Side-chain replacements in an antibody Fv against a Vibrio C1q domain-containing protein

The target is a C1q domain-containing protein from Vibrio, or possibly one domain of it: MLTSFQSFAAPGWSGKSKISSIYALNETQALVKLASFRNPHNCEVNSSGDIILNPLTNKTWFTILLSAHMAGKEVDIWVNASCDKTHWVGPTFATIGHVRIF

The starting Fv, numbered sequentially along each chain, is: VH: EVQLVESGGGLVQPGGSLRLSCAASGFTLSDYFIHWVRQAPGKGLEWVAVIKIFFGWTAYADSVKGRFTISADTSKNTAYLQMNSLRAEDTAVYYCARPGSPYEQYLAYWGQGTLVTVSS VL: DIQMTQSPSSLSASVGDRVTITCRASQDINKALAWYQQKPGKAPKLLIYSASSLQSGVPSRFSGSGSGTDFTLTISSLQPEDFATYYCQQLYKRPLTFGQGTKVEIK

This is the structural model for those sequences.
């Protein structure tokens, strides 16, 4: 569905949430699904809590997220105003910046 | 064994509606991209739509946007294509298809197709 | 949209011939290309993915090559079961467009 208005949100924190899944697609792409997040940016995936990062170049953030998921802890993720895709024709996802674990 | 079985095709008048089903077996529907591809009689293949339930995401060819809706019922392991405001140029065999893996797009598994005829 | 143009649109060949079918993309699609075979009354069958990777169960006489805009499907020694229509498809950008098809007929 195309909307009649453009939505552009500044980068910002997702809000505290537990992680419901981590899906490593390859060495450079992983999807982190937040249980209680809906992407405010105009990326193609906006109805699930999926956010993308490169675990190879962002090992510290990935390590924190994986640890939080295994421990059942809440995280807060800085969501960038940019979109990346998972592969050739896959949908686009909001990208990750900073990570906090509680 | 992976199987896809389309159903729901038939004859319909222009402006009418029809819902196609794609019953999946041998895999969990929500794990994969599920595509609809159509082929008008004597013509080539045309990509129509895709769904990935795990992401809550769909996409459509421009020729069908606003008229067709792809959806799924995970409890029945079945995808659907709701076709509204049908036109003569929508006449085709409709295939559902699945990639070889959850994040590939290369269509390794196909159903046998179901014929939709839009005729006045 | 990315247009995919196949050449030739049809060809006649004998068993044992080397057959070459080309597919040209209207813009750079890297290696995001698949080849399908379709026989009358049947669904398409995936032959080649990622431009050059052979799908499981496909005979080694089929090969694919190319990158960017120009791609080739080759059948090294045509067999009776290879008479069919062949389609390329780009998987770089939605809509995931197909070529118009190449019909391979018995001479």
């Amino acid at each position: 569905m195309l909307t009649s208005f453009q939505s552009f949100a500044a980068p910002g924190w997702s809000g505290k949430s537990k992680i419901s899944s981590i899906y490593a697609l390859n060495e450079t792409q992983a999807l982190v699904k937040l249980a209680s997040f809906r992407n405010p940016h105009n990326c193609e995936v906006n109805s699930s809590g999926d956010i993308i990062l490169n675990p190879l170049t962002n090992k510290t953030w990935f390590t924190i997220l994986l640890s939080a998921h295994m421990a059942g802890k809440e995280v807060d993720i800085w969501v960038n105003a940019s979109c990346d895709k998972t592969h050739w024709v896959g949908p686009t996802f909001a990208t990750i910046g900073h990570v906090r674990i509680f | 064994e992976v199987q896809l079985v389309e159903s729901g095709g038939g004859l319909v008048q222009p402006g009418g509606s029809l819902r196609l089903s794609c019953a999946a077996s041998g895999f969990t529907l929500s794990d994969y991209f599920i595509h609809w591809v159509r082929q008008a009689p004597g013509k080539g293949l045309e990509w129509v739509a895709v769904i990935k339930i795990f992401f809550g995401w769909t996409a459509y060819a421009d020729s069908v946007k606003g008229r067709f809706t792809i959806s799924a019922d995970t409890s029945k392991n079945t995808a659907y294509l709701q076709m509204n405001s049908l036109r003569a140029e929508d006449t085709a065999v409709y295939y559902c298809a699945r990639p070889g893996s959850p994040y590939e797009q290369y269509l390794a598994y196909w159903g046998q197709g179901t014929l939709v005829t839009v005729s006045s | 949209d990315i247009q995919m143009t196949q050449s030739p649109s049809s060809l006649s060949a004998s068993v044992g011939d080397r057959v070459t079918i080309t597919c040209r993309a209207s813009q750079d699609i890297n290696k995001a290309l698949a080849w399908y075979q379709q026989k009358p009354g049947k669904a398409p069958k995936l032959l080649i993915y990622s431009a050059s990777s052979l799908q499981s169960g496909v005979p080694s006489r089929f090969s694919g090559s190319g990158s960017g805009t120009d791609f080739t499907l080759t059948i090294s020694s045509l067999q009776p079961e290879d008479f069919a229509t062949y389609y390329c498809q780009q998987l770089y950008k939605r809509p995931l467009t197909f070529g118009q098809g190449t019909k391979v007929e018995i001479k």

All structures and effects on binding described here are computed predictions, not measurements.

1. Once heavy phenylalanine 33 is replaced by arginine, predicted affinity falls far below that of the starting design. The original ring, in CDR-H1, rests against target His87 and Pro91, whereas the mutant cannot be placed reliably on the target. A flexible, charged side chain is probably a poor substitute for a flat one against these rings.

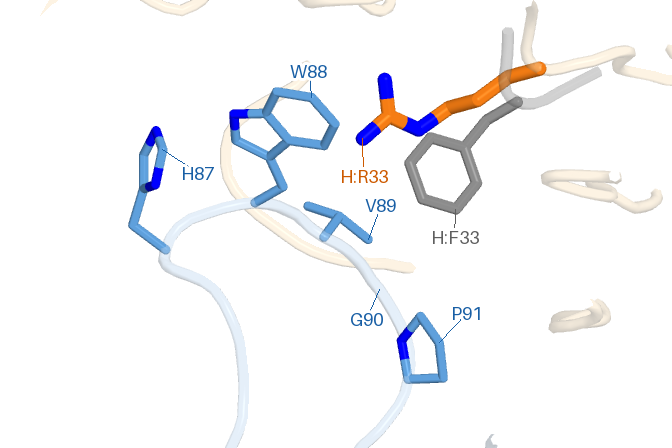
Heavy phenylalanine 33 (gray) to arginine (orange) is shown with target residues His87 to Pro91 (blue). Only one of the repeated predictions is pictured each time, with dashes for its possible hydrogen bonds; the text follows the consensus of the predictions, so the two can differ.

2. Per the model, changing heavy phenylalanine 54 to tyrosine and heavy tyrosine 103 to leucine probably boosts affinity. In CDR-H2, Tyr54 keeps the contacts with target Lys33, gains packing against Tyr23 and hydrogen bonds to Ser21, as its added hydroxyl allows. In CDR-H3, Leu103 gives up target Tyr23 and Leu31 but retains Leu25 and forms a backbone hydrogen bond with His87. Both replacements are carried forward.

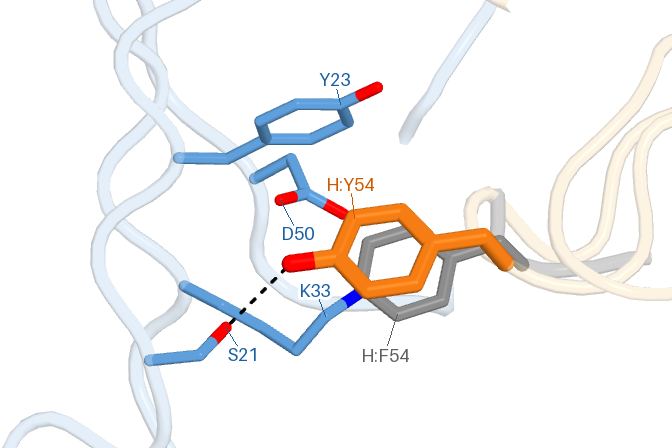
Heavy phenylalanine 54 to tyrosine is shown with target Ser21, Tyr23, Lys33 and Asp50.

3. The predicted affinity conferred by heavy phenylalanine 55 to asparagine with light tyrosine 92 to methionine trails that of the best design so far by a wide margin. Heavy Phe55 lies in a largely nonpolar patch of target Leu31, Val45, Asp50, Pro91 and Phe93, while light Tyr92 leans on target Trp88. The mutant has no dependable binding geometry. Small, polar asparagine seems ill suited to the patch, though either replacement could be responsible.

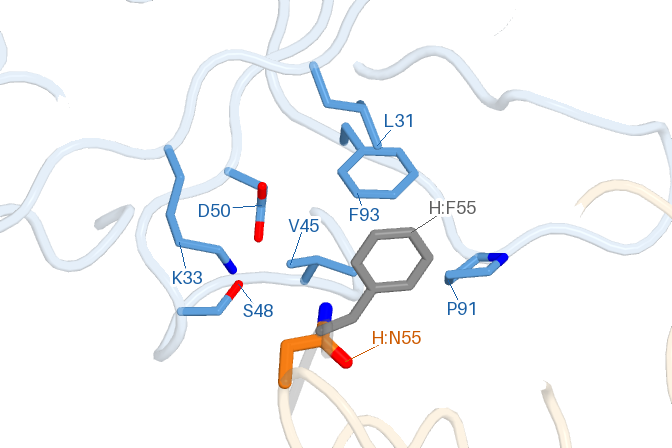
Heavy phenylalanine 55 to asparagine is overlaid on the earlier pose, near target Leu31, Val45, Pro91 and Phe93.

4. For heavy tyrosine 54 to glutamine with heavy leucine 103 to histidine, predicted binding is about steady. Contacts with target Ser21, Tyr23 and Leu25 disappear, but backbone hydrogen bonds to Lys33 and His87 persist, and new ones reach Trp88 and Ser47. Gains may offset losses, and the pair is not kept.

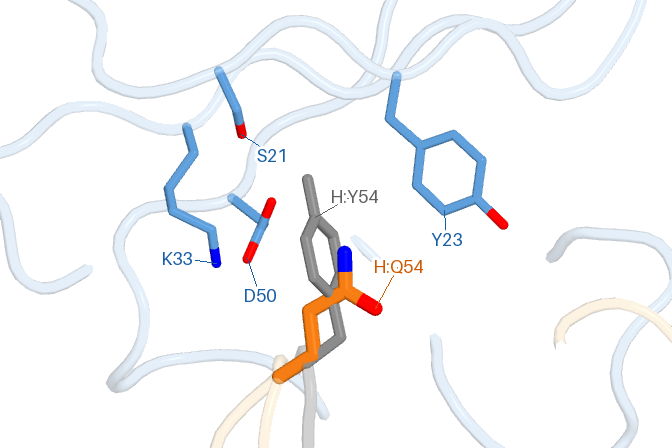
Heavy tyrosine 54 to glutamine is shown with target Ser21, Tyr23, Lys33 and Asp50.

5. Once heavy phenylalanine 55 to arginine and light arginine 94 to alanine are in the sequence, affinity is expected to be far lower. No trustworthy complex emerges. Alanine cannot reproduce the salt bridge from light Arg94, in CDR-L3, to target Glu44, or its hydrogen bond to the Val89 backbone. Heavy Arg55 would also bring charge into the nonpolar patch, so both replacements plausibly hurt.

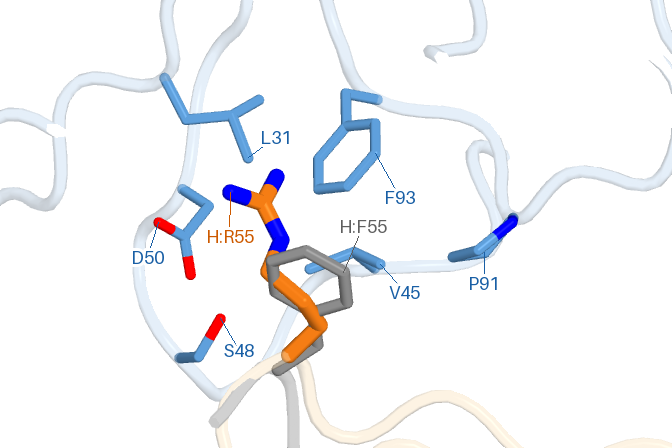
Heavy phenylalanine 55 to arginine is overlaid on the earlier pose, near target Leu31, Val45, Asp50 and Phe93.

6. Per the model, heavy tyrosine 54 to valine with heavy phenylalanine 55 to isoleucine probably lowers affinity sharply. The mutant's position on the target is uncertain. Both new side chains are hydrophobic but short and branched, and they may lack the reach of the rings that cover target Tyr23, Lys33 and the nonpolar patch.

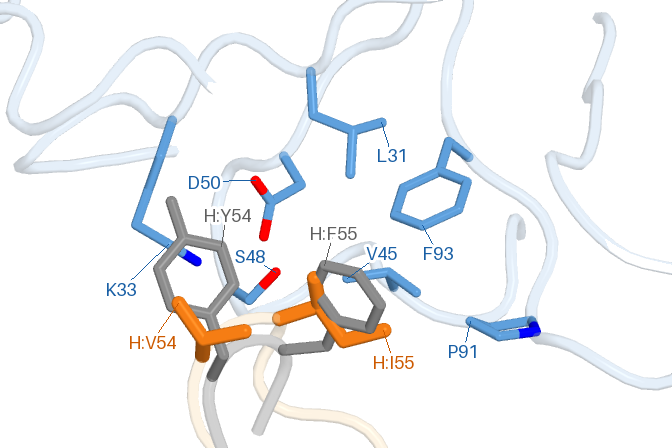
Heavy tyrosine 54 to valine and phenylalanine 55 to isoleucine are shown with target Leu31, Lys33, Val45 and Phe93.

7. The computed affinity conferred by heavy leucine 103 to tyrosine trails that of the best design so far. Either residue touches target Leu25 and makes a backbone hydrogen bond with His87, so the contacts do not explain the difference. This reversion does isolate a benefit of leucine in the second mutant, and leucine stays.

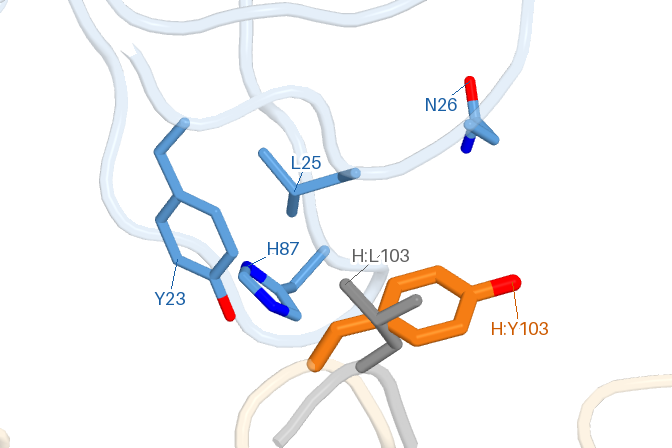
Heavy leucine 103 to tyrosine is shown with target Tyr23, Leu25, Asn26 and His87.

8. For heavy glycine 56 to glutamate with heavy leucine 103 to methionine, predicted binding is higher. Glycine only grazes target Ser47 and Ser48, whereas glutamate hydrogen bonds to the former and rests against the latter. Methionine loses the backbone bond to target His87 but spans Tyr23, Leu25 and Thr86, perhaps because it is longer and unbranched. The credit cannot be divided, and both replacements are carried forward.

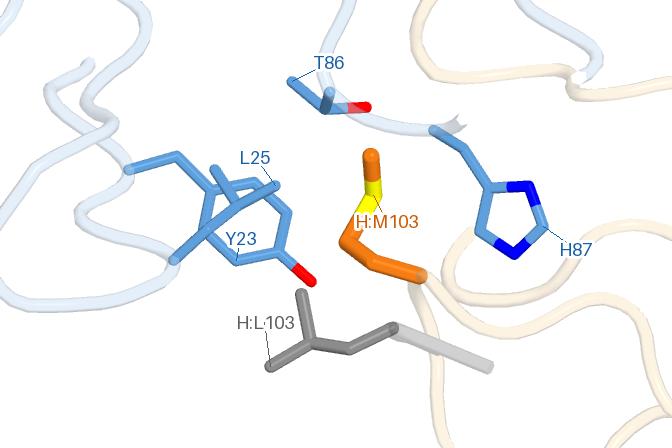
Heavy leucine 103 to methionine is shown with target Tyr23, Leu25, Thr86 and His87.

9. Once heavy tyrosine 54 to arginine and light leucine 91 to arginine are introduced, modelled affinity is far lower. Heavy Arg54 still bonds to target Ser21 but loses Tyr23 and Lys33, possibly because the lysine repels it. Light Arg91 gains packing against target Trp88, yet heavy Phe55 and Gln105 lose their hydrogen bonds to target Ser48 and Gly90, respectively.

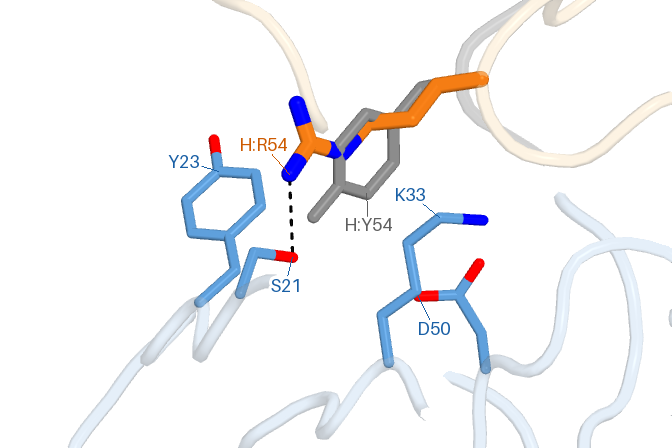
Heavy tyrosine 54 to arginine is shown with target Ser21, Tyr23, Lys33 and Asp50.

10. Per the model, light leucine 91 to methionine probably leaves affinity much as it is. Both residues merely brush target Val89, which suggests that this CDR-L3 position contributes little directly. Contacts elsewhere shift without net benefit, and leucine remains.

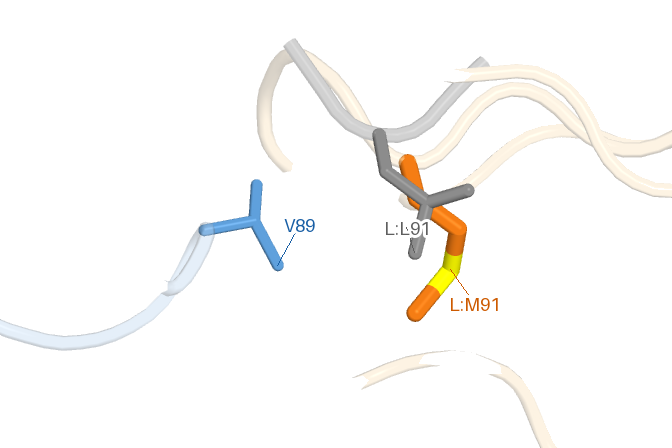
Light leucine 91 to methionine is shown with target Val89.

11. The predicted affinity conferred by light leucine 91 to glutamine with light tyrosine 92 to methionine roughly equals that of the best design so far. Glutamine stays at the fringe, and methionine takes over the packing against target Trp88. Neither is kept, but this tolerance points to heavy Asn55 as the likelier cause of the third mutant's loss.

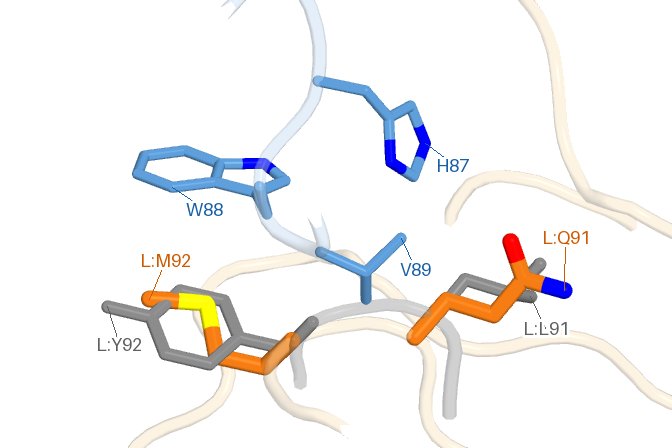
Light leucine 91 to glutamine and tyrosine 92 to methionine are shown with target His87, Trp88 and Val89.

12. For light leucine 91 to valine with light arginine 94 to asparagine, predicted binding is lower. Valine hardly reaches target Val89, much like leucine. The short, neutral asparagine makes no lasting contact, forfeiting the salt bridge to target Glu44 and the hold on Val89, which probably matters more.

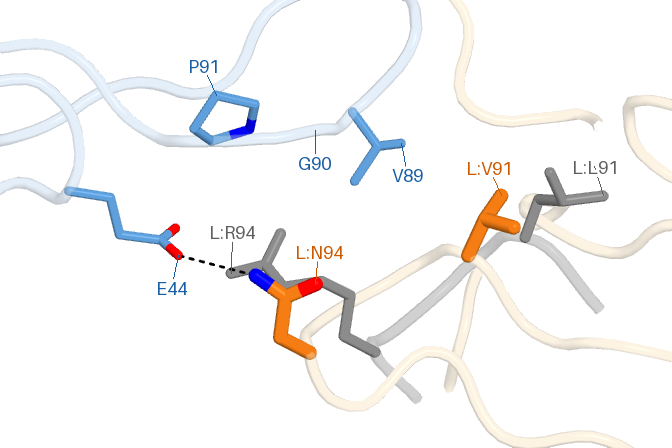
Light leucine 91 to valine and arginine 94 to asparagine are shown with target Glu44, Val89, Gly90 and Pro91.

13. Once light arginine 94 is replaced by glutamine, affinity is expected to be lower. Glutamine only skims target Glu44, cannot form a salt bridge and loses the contacts with Val89. This single replacement isolates the value of arginine, which likely comes from its charge and length.

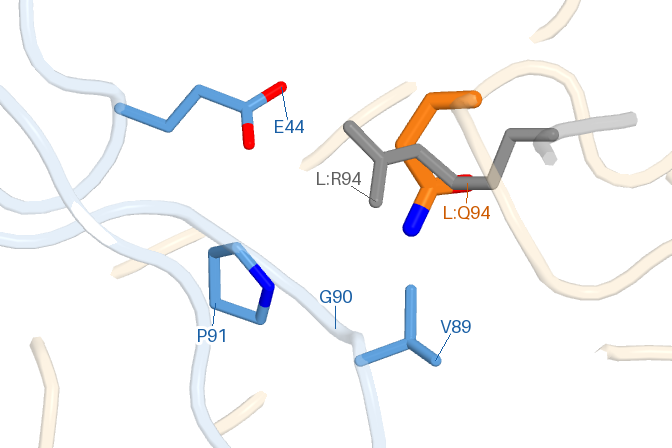
Light arginine 94 to glutamine is shown with target Glu44, Val89, Gly90 and Pro91.

14. Per the model, heavy phenylalanine 55 to tyrosine with light leucine 91 to arginine probably lowers affinity. Tyrosine retains most of the patch but loses target Asp50. Arginine bonds to the backbone of target His87 and lies against Trp88 and Val89, while heavy Gln105 loses its bond to target Gly90. The cost of burying a hydroxyl or a charge may outweigh the added contacts.

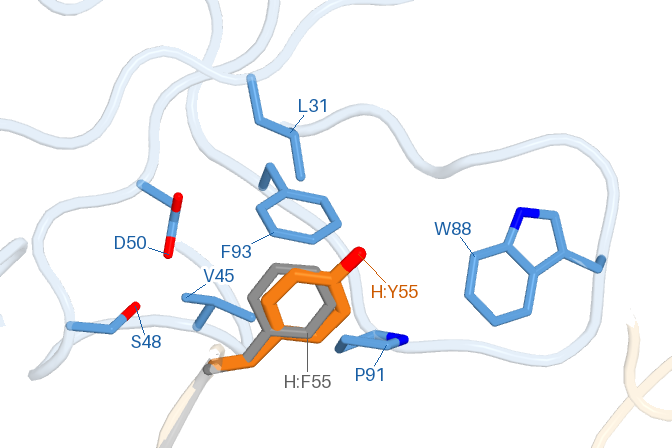
Heavy phenylalanine 55 to tyrosine is shown with target Leu31, Val45, Asp50 and Phe93.

15. The computed affinity conferred by light asparagine 30 to tyrosine with light leucine 96 to tyrosine falls far short of that of the best design so far. In CDR-L1, Tyr30 meets target Trp88 as asparagine does. Light Tyr96, however, loses leucine's packing against target Val89, and light Arg94 no longer bonds to that residue. The larger ring at 96 may disturb the fit around this target loop.

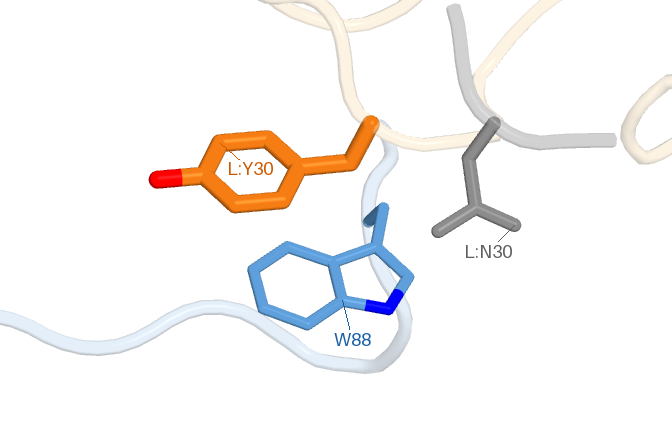
Light asparagine 30 to tyrosine is shown with target Trp88.

16. For heavy proline 99 to glycine, predicted binding is higher. Neither residue makes sustained contact with the target, but a hydrogen bond appears between the backbones of light Tyr92 and target Val89. Removing proline's constraint from CDR-H3 may let neighbouring loops settle more favorably. Glycine is carried forward.

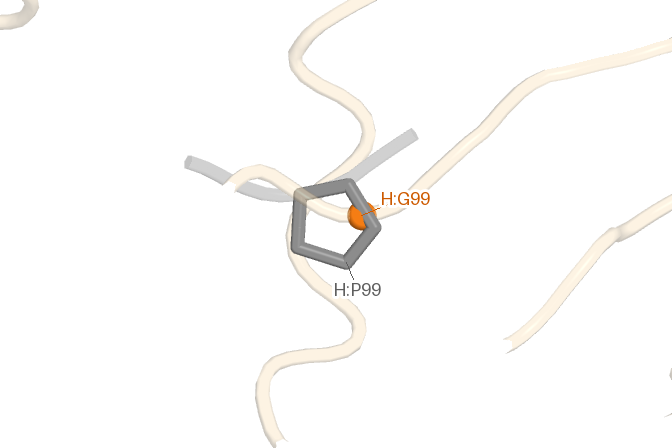
Heavy proline 99 to glycine is shown, with no target residue near enough to draw.

17. Once heavy phenylalanine 55 to isoleucine and light leucine 96 to tyrosine are in the sequence, modelled affinity is far lower. Isoleucine reaches target Val45 and Phe93 but misses Leu31, Asp50 and Pro91, and tyrosine again gives up Val89. Each replacement also occurs in another sharply weakened mutant, so both are suspect, though neither is tested alone.

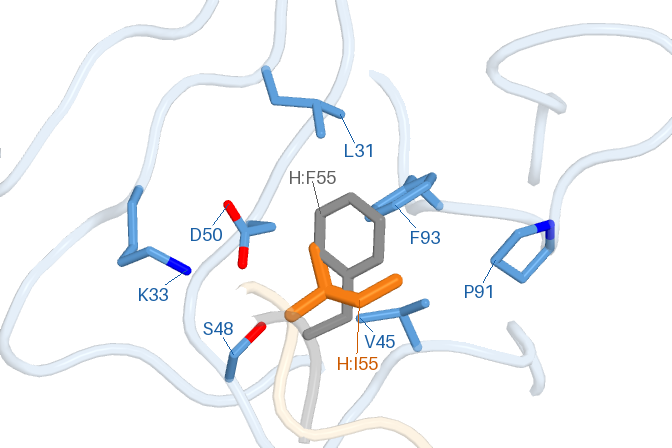
Heavy phenylalanine 55 to isoleucine is shown with target Leu31, Val45, Pro91 and Phe93.

18. Per the model, light asparagine 30 to arginine with light lysine 31 to arginine probably does little to affinity. Light Arg30 preserves the packing against target Trp88, and position 31 loses only a glancing touch, so the interface scarcely changes. The pair is not kept.

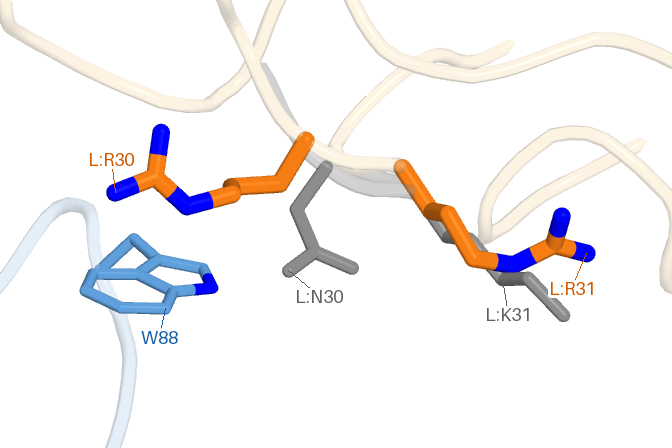
Light asparagine 30 to arginine and lysine 31 to arginine are shown with target Trp88.

The best design overall carries heavy Tyr54, Glu56, Gly99 and Met103 with an unchanged light chain, and is predicted to bind far better than the start: VH: EVQLVESGGGLVQPGGSLRLSCAASGFTLSDYFIHWVRQAPGKGLEWVAVIKIYFEWTAYADSVKGRFTISADTSKNTAYLQMNSLRAEDTAVYYCARGGSPMEQYLAYWGQGTLVTVSS VL: DIQMTQSPSSLSASVGDRVTITCRASQDINKALAWYQQKPGKAPKLLIYSASSLQSGVPSRFSGSGSGTDFTLTISSLQPEDFATYYCQQLYKRPLTFGQGTKVEIK

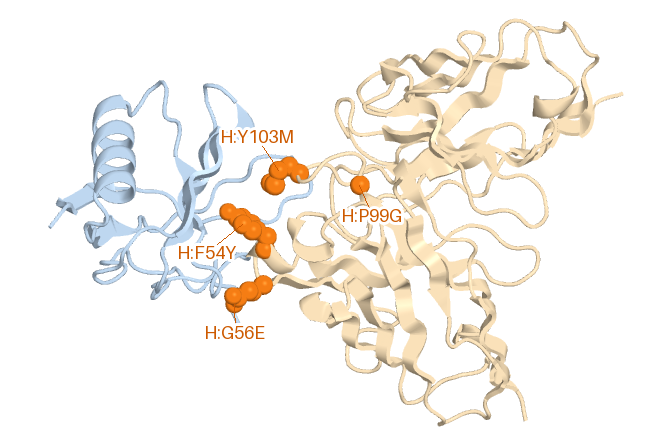
The final complex shows the target in pale blue, the binder in pale orange and the side chains that differ from the start as orange spheres.

The predictions favor a binder anchored by phenylalanine at heavy 55 in the target's nonpolar patch, phenylalanine at heavy 33 against target Pro91, and arginine at light 94 opposite target Glu44. Leucine at light 96 appears to suit target Val89. In the heavy chain, they also favor glycine over proline at 99, an aliphatic side chain over tyrosine at 103, and hydrogen-bonding tyrosine and glutamate at 54 and 56, although Tyr54, Glu56 and Met103 each arrive as part of a pair. Light 30, 31, 91 and 92 tolerate some variation without gain. The predictions argue against arginine at heavy 33 and neutral residues at light 94. On the evidence of paired replacements only, they also discourage replacing heavy Phe55, placing arginine at heavy 54 or light 91, and putting a bulky ring at light 96.